# Replacements in an antibody Fv against a halobacterial zinc finger protein

The starting design is an antibody Fv that sits against the small CPxCG-related zinc finger protein of Halobacteria. All structures and outcomes here are computed rather than measured, so the predicted effects on binding may be mistaken.

Target: MNCPHCQTPLLRFPVADEWRPHLPEDSPGAAICPTCLTLEPDPDPPSTTPDFGEIGEPFPEGEAAVPMAVAIGLLDSLALNRAEISELFAAVEEAGTDPLLVLDRLATTGGVDSRVDLQGRRQQLEQLLE

Starting design: VH: EVQLVESGGGLVQPGKSLKLSCEASGFTVDYYHMHWVRQAPGRGLESVAYIRKRSDEIKYADAVKGRFTVSRDNAKNLLFLQMNILKSEDTAMYYCARAYSYLDYWGQGTMVTVSS VL: DIQMTQSPSSLPASLGDRVTINCQASQDSLADINWYQQKPGKAPKLLIYYYSNLADGVPSRFSGSGSGRDSSFTISSLESEDIGSYYCQQNDEGLATFGPGTKLEIK

Backbone model:
Amino acid sequence: MNCPHCQTPLLRFPVADEWRPHLPEDSPGAAICPTCLTLEPDPDPPSTTPDFGEIGEPFPEGEAAVPMAVAIGLLDSLALNRAEISELFAAVEEAGTDPLLVLDRLATTGGVDSRVDLQGRRQQLEQLLE
Amino acid sequence: EVQLVESGGGLVQPGKSLKLSCEASGFTVDYYHMHWVRQAPGRGLESVAYIRKRSDEIKYADAVKGRFTVSRDNAKNLLFLQMNILKSEDTAMYYCARAYSYLDYWGQGTMVTVSS
Amino acid sequence: DIQMTQSPSSLPASLGDRVTINCQASQDSLADINWYQQKPGKAPKLLIYYYSNLADGVPSRFSGSGSGRDSSFTISSLESEDIGSYYCQQNDEGLATFGPGTKLEIK
Repeated sequence: MNCPHCQTPLLRFPVADEWRPHLPEDSPGAAICPTCLTLEPDPDPPSTTPDFGEIGEPFPEGEAAVPMAVAIGLLDSLALNRAEISELFAAVEEAGTDPLLVLDRLATTGGVDSRVDLQGRRQQLEQLLE
Repeated sequence: EVQLVESGGGLVQPGKSLKLSCEASGFTVDYYHMHWVRQAPGRGLESVAYIRKRSDEIKYADAVKGRFTVSRDNAKNLLFLQMNILKSEDTAMYYCARAYSYLDYWGQGTMVTVSS
Repeated sequence: DIQMTQSPSSLPASLGDRVTINCQASQDSLADINWYQQKPGKAPKLLIYYYSNLADGVPSRFSGSGSGRDSSFTISSLESEDIGSYYCQQNDEGLATFGPGTKLEIK
């Protein structure tokens, strides 16, 4: 399963029941491009967690990884998805990760070429979620 | 295959009511933001209403507030637009469209003509 | 209320031309600018989201640019199937607010 935009192999992962409502059709899994951060629903995900470090060093591991990945996919539209992003970021924070810092570091360390301006999104979200 | 089919349009006199339906297939209507957008003959696209995914939060354009009502029937995968107190200015092709992040699929529309 | 403007309102062009349409929102918002095509007698179709991202299946001759309140939409080499109207759009508290449209015609 490759990214439709980058042709990079997608990082495929299972999504726990609590996060499935944030995916189209309550998909049991998702896939994220480690280069452009495009998120796709995956109706037949693998049972094992991928190496999210392929996205870059700033990307969290553990309990924060999946909600952070789903939230990044929803950054395609803040106008429509800010309530969902806020809920997911709260879960990322509860798992011990600062989601705004993750966005800032991903935007500045290189290695990703996101389809949305991560620094711009980070600034918008800081003003909205305070 | 994602599909949206509008129905219920027609010719109606001013002051009367009409109910439009949008039948969704290939996706679950409750899991997407749903929009009603209209287009008067020879004119541009105009937003009518929006209902948030997984919610009863609805927004209406000022021109239709108090006259139009959006609803869903999740069991039948239908979206509705109840149009009351119709005016000649409401004459338009009415589209339903879905959005997860963008309005990515549209129906072909149903024509509503409000005329004496 | 956010209002959107587009220029030009009408664009006669020849096959093979490079054409550009500009869009501006009246005020700053959270919303990004998207672009839609409406062929004669058809429903609108998403072409571009977030200023520059092509929707699935959209030919590479279409492109967009911009940030904030401003966006430009370009067809690098006009084809006969590109005839129709083009609308920029953003969401205003959920509602889909459209620009007035640009009618693209073969001259």

Numbering runs sequentially along each chain. Antibody residues are marked HC (heavy chain) or LC (light chain), and unmarked residues belong to the target.

The first two HC loops meet the target from Pro21 to Asp26 and at Leu80 and Glu84. The third, bearing HC Tyr100, HC Ser101 and HC Tyr102, reaches His22 to Pro24, Leu74, Asp76 and Asn81. The LC touches Leu80, Arg82, the loop from Arg115 to Asp117, and the helical residues Arg121 and Leu128. Each mutant is compared with the parent, meaning the best design so far.

## HC Phe27Trp and HC Tyr100Lys

HC Phe27 grazes Glu25. HC Tyr100 hydrogen-bonds to the His22 backbone and rests on Leu23, Pro24 and Leu74. Does replacing them help, hurt or make no difference?

It hurts predicted binding badly, and no reliable pose emerges. Lysine probably suits that greasy patch poorly, though the bulkier tryptophan may contribute. The starting design remains the parent.

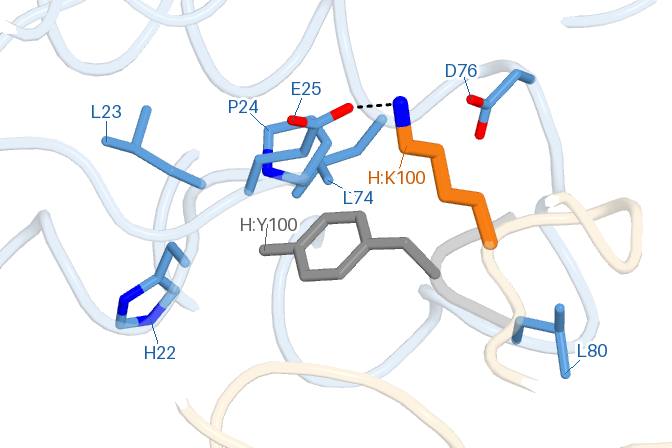
HC Tyr100Lys near His22, Leu23, Pro24 and Leu74, with the old side chain gray, the new one orange and target residues blue. Only one of the repeated predictions is pictured each time, with dashes for its possible hydrogen bonds; only those that persist from model to model count as bonds in the text.

## HC Tyr32Arg and LC Asn91Ser

HC Tyr32 lies against Pro24, and LC Asn91 against Leu80. Do these replacements compromise recognition?

Yes, predicted recognition suffers severely, and the complex cannot be placed with confidence. Losing a ring against proline and shortening a neighbor of Leu80 could both cost packing. Neither is kept.

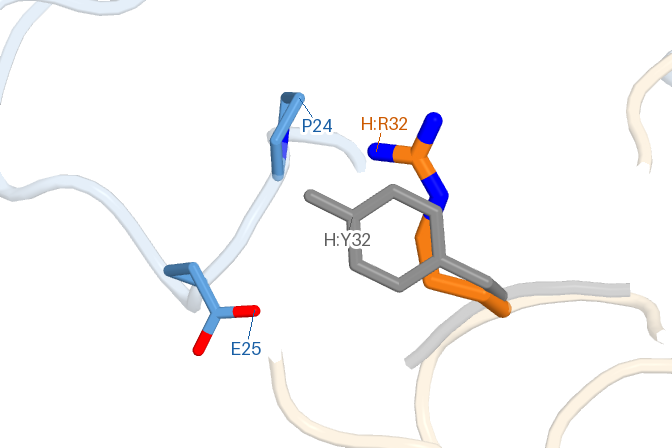
HC Tyr32Arg beside Pro24 and Glu25, with the mutant laid onto the parent's pose.

## HC Tyr50Arg, HC Ser101Gly and LC Tyr50Phe

HC Tyr50 contacts Leu80, while HC Ser101 touches Asp76 and hydrogen-bonds to Asn81. LC Tyr50 lies along Arg115 and Val116 and bonds to the Asp117 backbone. Would dropping this mutant mean missing a better binder?

No, drop it; predicted binding falls steeply, leaving no dependable pose. Two hydrogen-bonding hydroxyls disappear and a charge replaces a ring beside Leu80, any of which might be responsible.

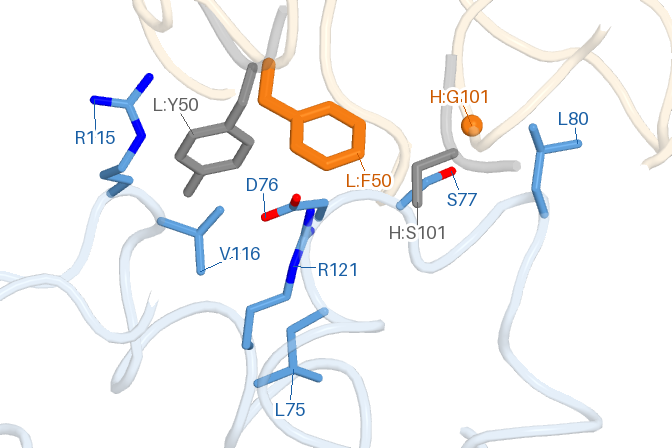
LC Tyr50Phe and HC Ser101Gly near Asp76, Arg115 and Val116, with the mutant laid onto the parent's pose.

## HC Ser101Tyr, HC Tyr102Phe and LC Leu30Pro

HC Ser101 meets Asp76 and Asn81, HC Tyr102 touches Asp76 and bonds to its backbone, and LC Leu30 contacts Arg82 and Leu128. How does this trio rate?

It hurts modelled binding and is set aside. HC Tyr101 gains Leu74 packing and a backbone bond to Ser77, but the Asn81 bond goes. HC Phe102 makes only glancing contacts, LC Pro30 keeps just Leu128, and HC Tyr31 loses its bond to Asp26. The losses apparently outweigh the gains.

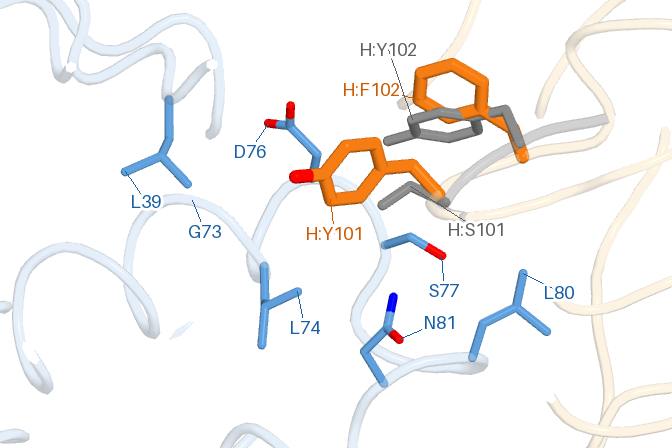
HC Ser101Tyr and HC Tyr102Phe among Leu74, Asp76, Ser77 and Asn81.

## HC Tyr32Phe and HC Tyr102Trp

HC Tyr32 rests on Pro24, and HC Tyr102 bonds to the Asp76 backbone. Is recognition compromised when both rings change?

Yes, it is predicted to be far poorer, with no trustworthy pose, so the parent stays. Phenylalanine preserves the ring facing Pro24, whereas tryptophan changes both bulk and hydrogen-bond geometry, making it the likelier cause.

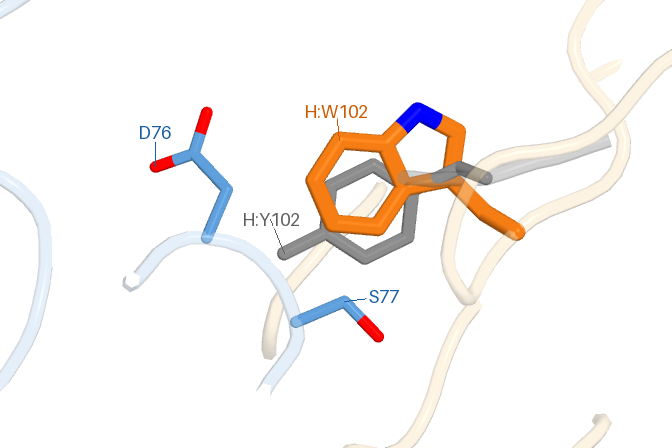
HC Tyr102Trp beside Asp76 and Ser77, with the mutant laid onto the parent's pose.

## HC Tyr100Phe, HC Tyr102Lys and LC Gly94Leu

HC Tyr100 and HC Tyr102 bond to the backbones of His22 and Asp76 respectively, and LC Gly94 brushes Leu80. I'm tempted to drop this mutant. Would I lose a better binder?

No, it can go; computed binding declines. HC Phe100 keeps the hydrophobic packing and bonds to Asn81 through its backbone, but loses the His22 bond. HC Lys102 hardly reaches Asp76, and LC Leu94 adds little. Despite a new salt bridge from HC Arg54 to Glu87, the result suggests that opposite charge is no substitute for tyrosine's fit at Asp76.

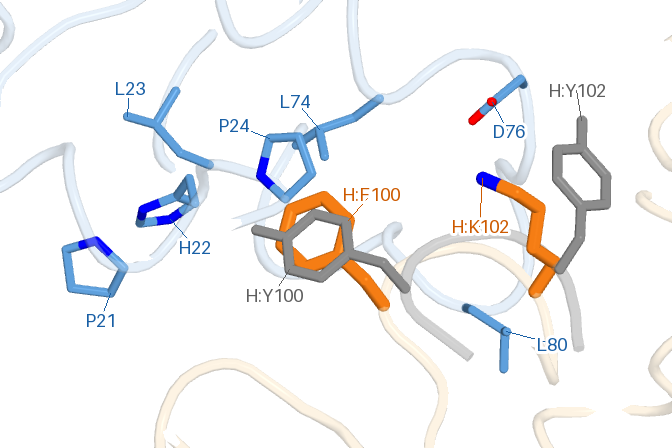
HC Tyr100Phe and HC Tyr102Lys near His22, Pro24, Leu74 and Asp76.

## HC Tyr31Gly, HC Arg54Gly and LC Ala55Lys

HC Tyr31 lies against Glu25 and Asp26, bonding to the latter. HC Arg54 touches Pro21, and LC Ala55 has no steady contact. Helpful, harmful or neutral?

Helpful, by prediction, and this mutant becomes the parent. HC Gly31 bonds backbone to backbone with Glu25, while HC Gly54 and LC Lys55 make no lasting contact. HC Lys53 leaves Glu84 for a salt bridge with Asp26 and a bond to the Pro21 backbone. Removing two large side chains may let the loops settle closer, though no single replacement can take the credit.

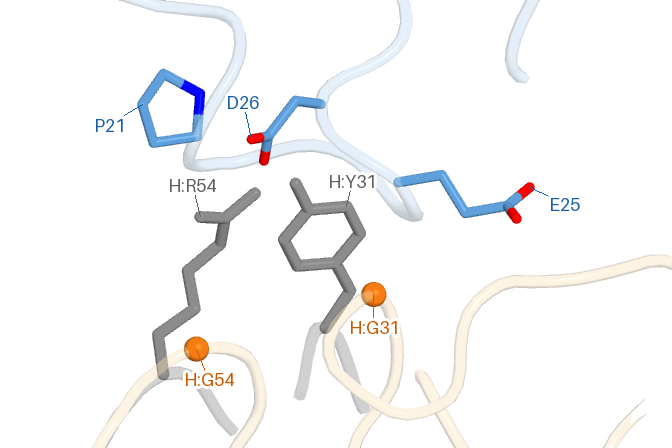
HC Tyr31Gly and HC Arg54Gly beside Pro21, Glu25 and Asp26.

## HC Tyr100Asp, HC Ser101Arg and LC Asp32Leu

HC Tyr100 spans His22 to Pro24, Leu74 and Asn81. HC Ser101 meets Asp76, Ser77 and Asn81, and LC Asp32 pairs with Arg121. Does recognition suffer?

Yes, heavily in the prediction, which yields no convincing pose. Putting charges near a hydrophobic patch while removing a salt bridge is plausibly costly on both counts. The parent stands.

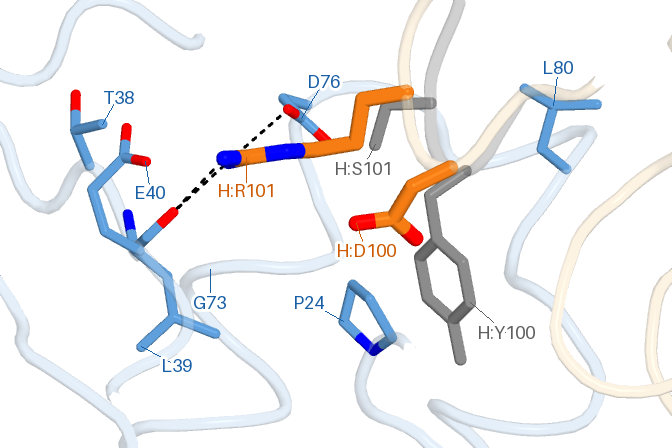
HC Tyr100Asp and HC Ser101Arg near Pro24, Asp76 and Leu80.

## HC Tyr50Glu and LC Tyr50Phe

HC Tyr50 contacts Leu80. LC Tyr50 lies along Arg115 to Asp117 and bonds to the Asp117 backbone. Would discarding this pair sacrifice a better binder?

No, discard it; predicted binding is much weaker. HC Glu50 scarcely meets Leu80, which also loses HC His33, and HC Tyr100 lets go of Asn81. LC Phe50 touches Val116, Asp117 and Arg121 but has no hydroxyl to bond with. Both regions probably pay a price.

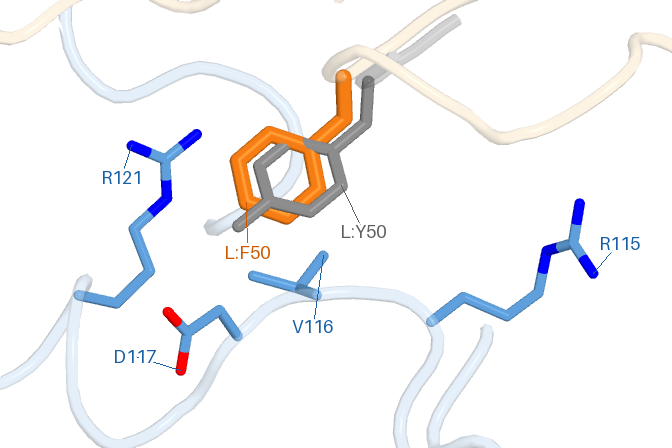
LC Tyr50Phe beside Arg115, Val116, Asp117 and Arg121.

## HC Arg52Asn and LC Gly94Phe

HC Arg52 forms a salt bridge with Glu84, and LC Gly94 skims Leu80. Do the replacements help, hurt or leave things level?

They are about neutral for predicted binding, so the parent stays. HC Asn52 loses steady contact, while LC Phe94 settles against Leu80. Either the new packing offsets the lost bridge or neither matters much.

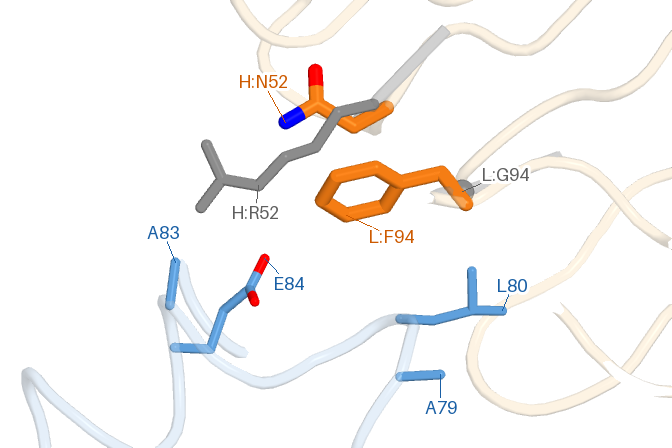
LC Gly94Phe and HC Arg52Asn near Ala79, Leu80 and Glu84.

## LC Ala31Asn and LC Tyr50Phe

LC Ala31 just reaches Ala79, and LC Tyr50 bonds to the Asp117 backbone. Do these replacements impair recognition?

Yes, modelled recognition drops sharply, and neither is kept. LC Asn31 gains bonds to Ser77 and the Leu78 backbone, while LC Phe50 retains Arg115 and Val116 but loses Asp117. The missing hydroxyl is again suspect, although asparagine could carry a hidden cost.

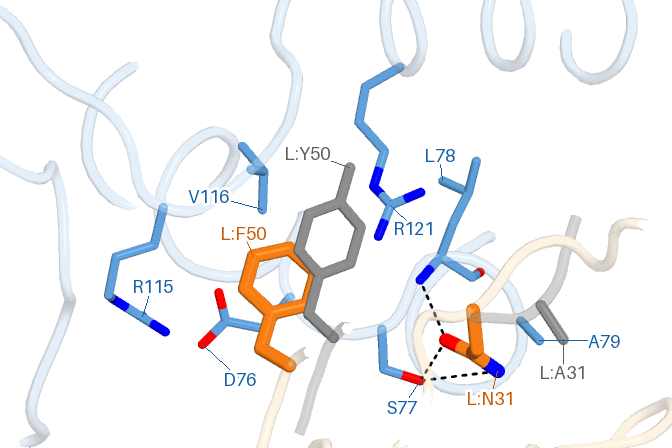
LC Tyr50Phe and LC Ala31Asn near Ser77, Leu78, Ala79, Arg115 and Val116.

## HC Gly26Leu and HC Phe27Leu

HC Gly26 has no steady contact, and HC Phe27 only brushes Glu25. If I leave this mutant out, do I miss a better binder?

No, leave it out; predicted binding is far worse. Neither leucine engages the target, yet HC Thr28 and HC Gly31 lose their backbone bonds to Glu25. HC Lys53 loses Asp26, and HC Asp30 comes close to that like charge. The original pair probably maintains the loop's shape.

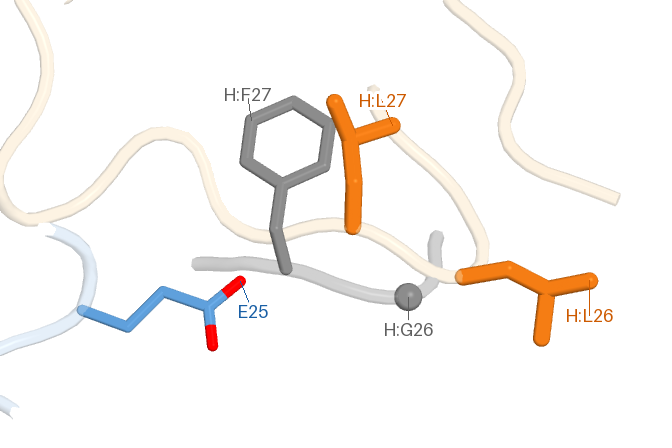
HC Phe27Leu and HC Gly26Leu near Glu25.

## HC Ser101Met, LC Tyr49Asp and LC Asn53Arg

HC Ser101 touches Asp76 and Ser77 and bonds to Asn81. Framework residue LC Tyr49 bonds to Arg115, and LC Asn53 to its backbone. How do these replacements rate?

They help predicted binding, giving a new parent. HC Met101 lies across Leu74, Asp76, Ser77 and Asn81. LC Arg53 forms a salt bridge with Asp76 despite sitting near the positive Arg115, and LC Asp49 has no stable contact. HC Tyr102 adds a bond to Asp76. Flexible hydrophobic packing and a better-held Asp76 may together outweigh the bonds lost to Arg115 and some packing lost on Leu80.

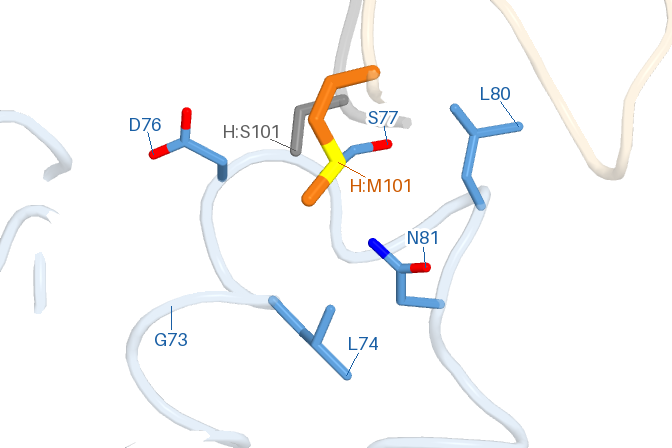
HC Ser101Met among Leu74, Asp76, Ser77 and Asn81.

## HC Thr28Val, HC Tyr102Phe and LC Tyr50Phe

These residues hydrogen-bond to Glu25, Asp76 and the Asp117 backbone respectively. Does removing their hydroxyls compromise recognition?

Yes, greatly, according to the prediction, so the parent stays. HC Val28 keeps its backbone bond to Glu25, but HC Phe102 touches only Ser77 and LC Phe50 only Val116. LC Asp92 also loses its salt bridge with Arg82. Similar shapes seem unable to replace these polar links.

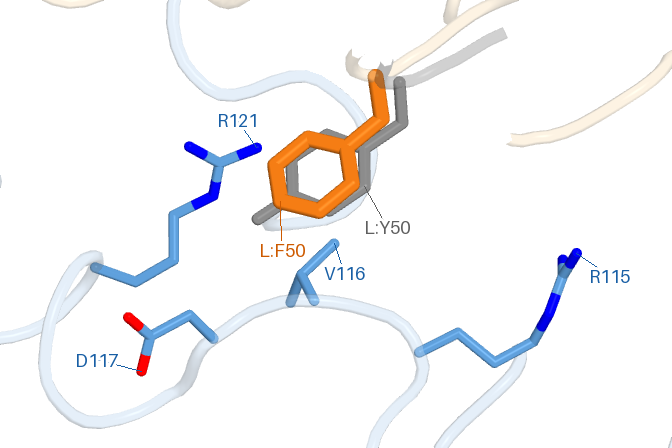
LC Tyr50Phe near Arg115, Val116, Asp117 and Arg121.

## HC Gly31Tyr and LC Arg53Lys

HC Gly31 bonds to the Glu25 backbone, and LC Arg53 pairs with Asp76 while touching Arg115. Would passing over this mutant cost a better binder?

No, pass it over; expected binding declines. The restored HC Tyr31 contacts Glu25 and Asp26 without the backbone bond, and HC Lys53 loses its bridge to Asp26. LC Lys53 keeps Arg115 but misses Asp76, perhaps lacking arginine's reach. New contacts from HC His33 to Leu80 and Asn81 apparently cannot compensate.

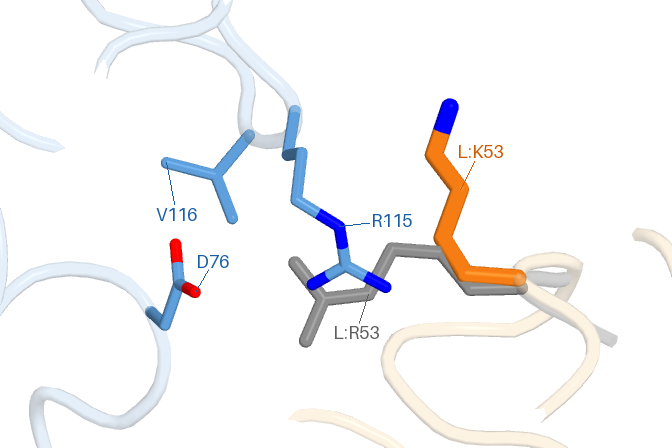
LC Arg53Lys near Asp76, Arg115 and Val116.

## HC Thr28Tyr, LC Ala31Ile and LC Glu93Tyr

HC Thr28 bonds to Glu25 through side chain and backbone, LC Ala31 grazes Ala79, and LC Glu93 pairs with Arg82. Is the effect helpful, harmful or neutral?

Harmful to computed binding, so none is retained. HC Tyr28 keeps only the backbone bond, LC Ile31 contacts Ala79, and LC Tyr93 lies against Arg82 and Leu128. Arg82 loses its bridges to both LC Glu93 and LC Asp92, which the added packing probably cannot repay.

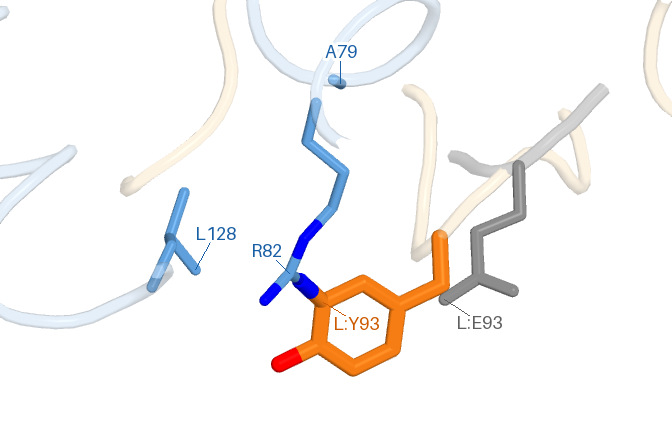
LC Glu93Tyr beside Ala79, Arg82 and Leu128.

## HC Tyr32Phe and HC Ala99Glu

HC Tyr32 rests on Pro24 and Glu25, while HC Ala99 has no steady contact. Do these replacements compromise recognition?

No, predicted recognition improves, and both are kept. HC Phe32 preserves the same packing and HC Glu99 reaches Leu80, although HC Tyr100 loses its His22 bond. The contacts do not fully explain the gain. Still, phenylalanine is tolerated here, pointing to HC Tyr102Trp as the likelier problem in their earlier pairing.

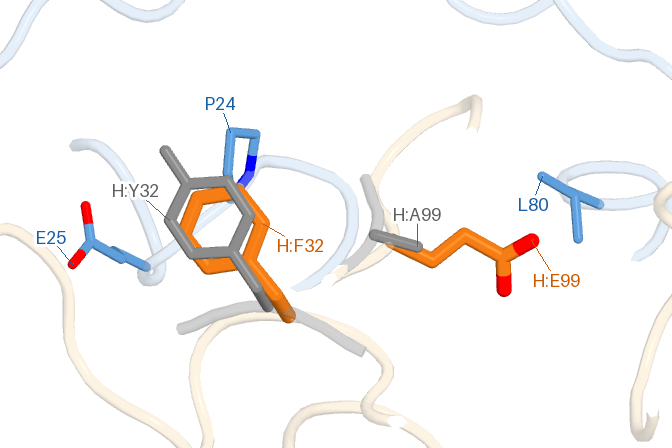
HC Tyr32Phe and HC Ala99Glu near Pro24, Glu25 and Leu80.

## The resulting design

This last mutant is the best overall, with a confidently modelled interface and far better predicted binding than the start. It carries HC Tyr31Gly, HC Tyr32Phe, HC Arg54Gly, HC Ala99Glu, HC Ser101Met, LC Tyr49Asp, LC Asn53Arg and LC Ala55Lys.

Final design: VH: EVQLVESGGGLVQPGKSLKLSCEASGFTVDGFHMHWVRQAPGRGLESVAYIRKGSDEIKYADAVKGRFTVSRDNAKNLLFLQMNILKSEDTAMYYCAREYMYLDYWGQGTMVTVSS VL: DIQMTQSPSSLPASLGDRVTINCQASQDSLADINWYQQKPGKAPKLLIDYYSRLKDGVPSRFSGSGSGRDSSFTISSLESEDIGSYYCQQNDEGLATFGPGTKLEIK

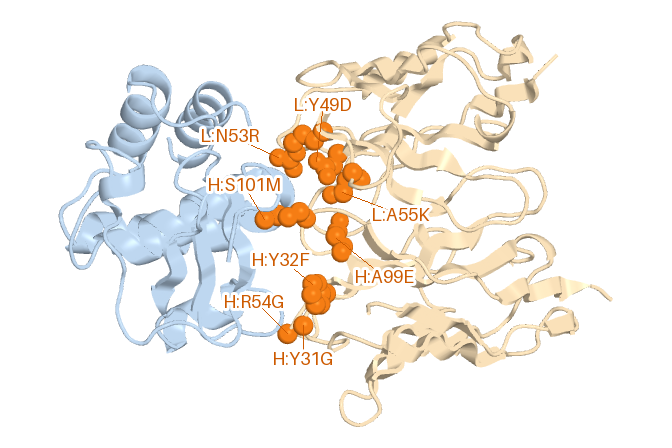
The whole final complex, with the target pale blue, the binder pale orange and side chains that differ from the start as orange spheres.

## What does this target want from a binder?

The predictions favor tyrosines at HC 102 and LC 50, bonding to Asp76 and the Asp117 backbone. Every mutant that replaces either fares worse, though neither is changed alone. They also favor aromatic rings at HC 32 and HC 100 against Pro24, methionine at HC 101 against Leu74, and threonine at HC 28 and glycine at HC 31 to hold Glu25.

The favored charge pairs are LC Arg53 with Asp76, LC Asp32 with Arg121, and LC Asp92 and LC Glu93 with Arg82. The bridge from HC Arg52 to Glu84 looks more negotiable.

The predictions argue against charges at HC 32, HC 50 and HC 100, against disturbing HC Gly26 and HC Phe27, and against giving up established hydroxyl bonds at HC 102 and LC 50 or the Arg82 salt bridges for extra packing.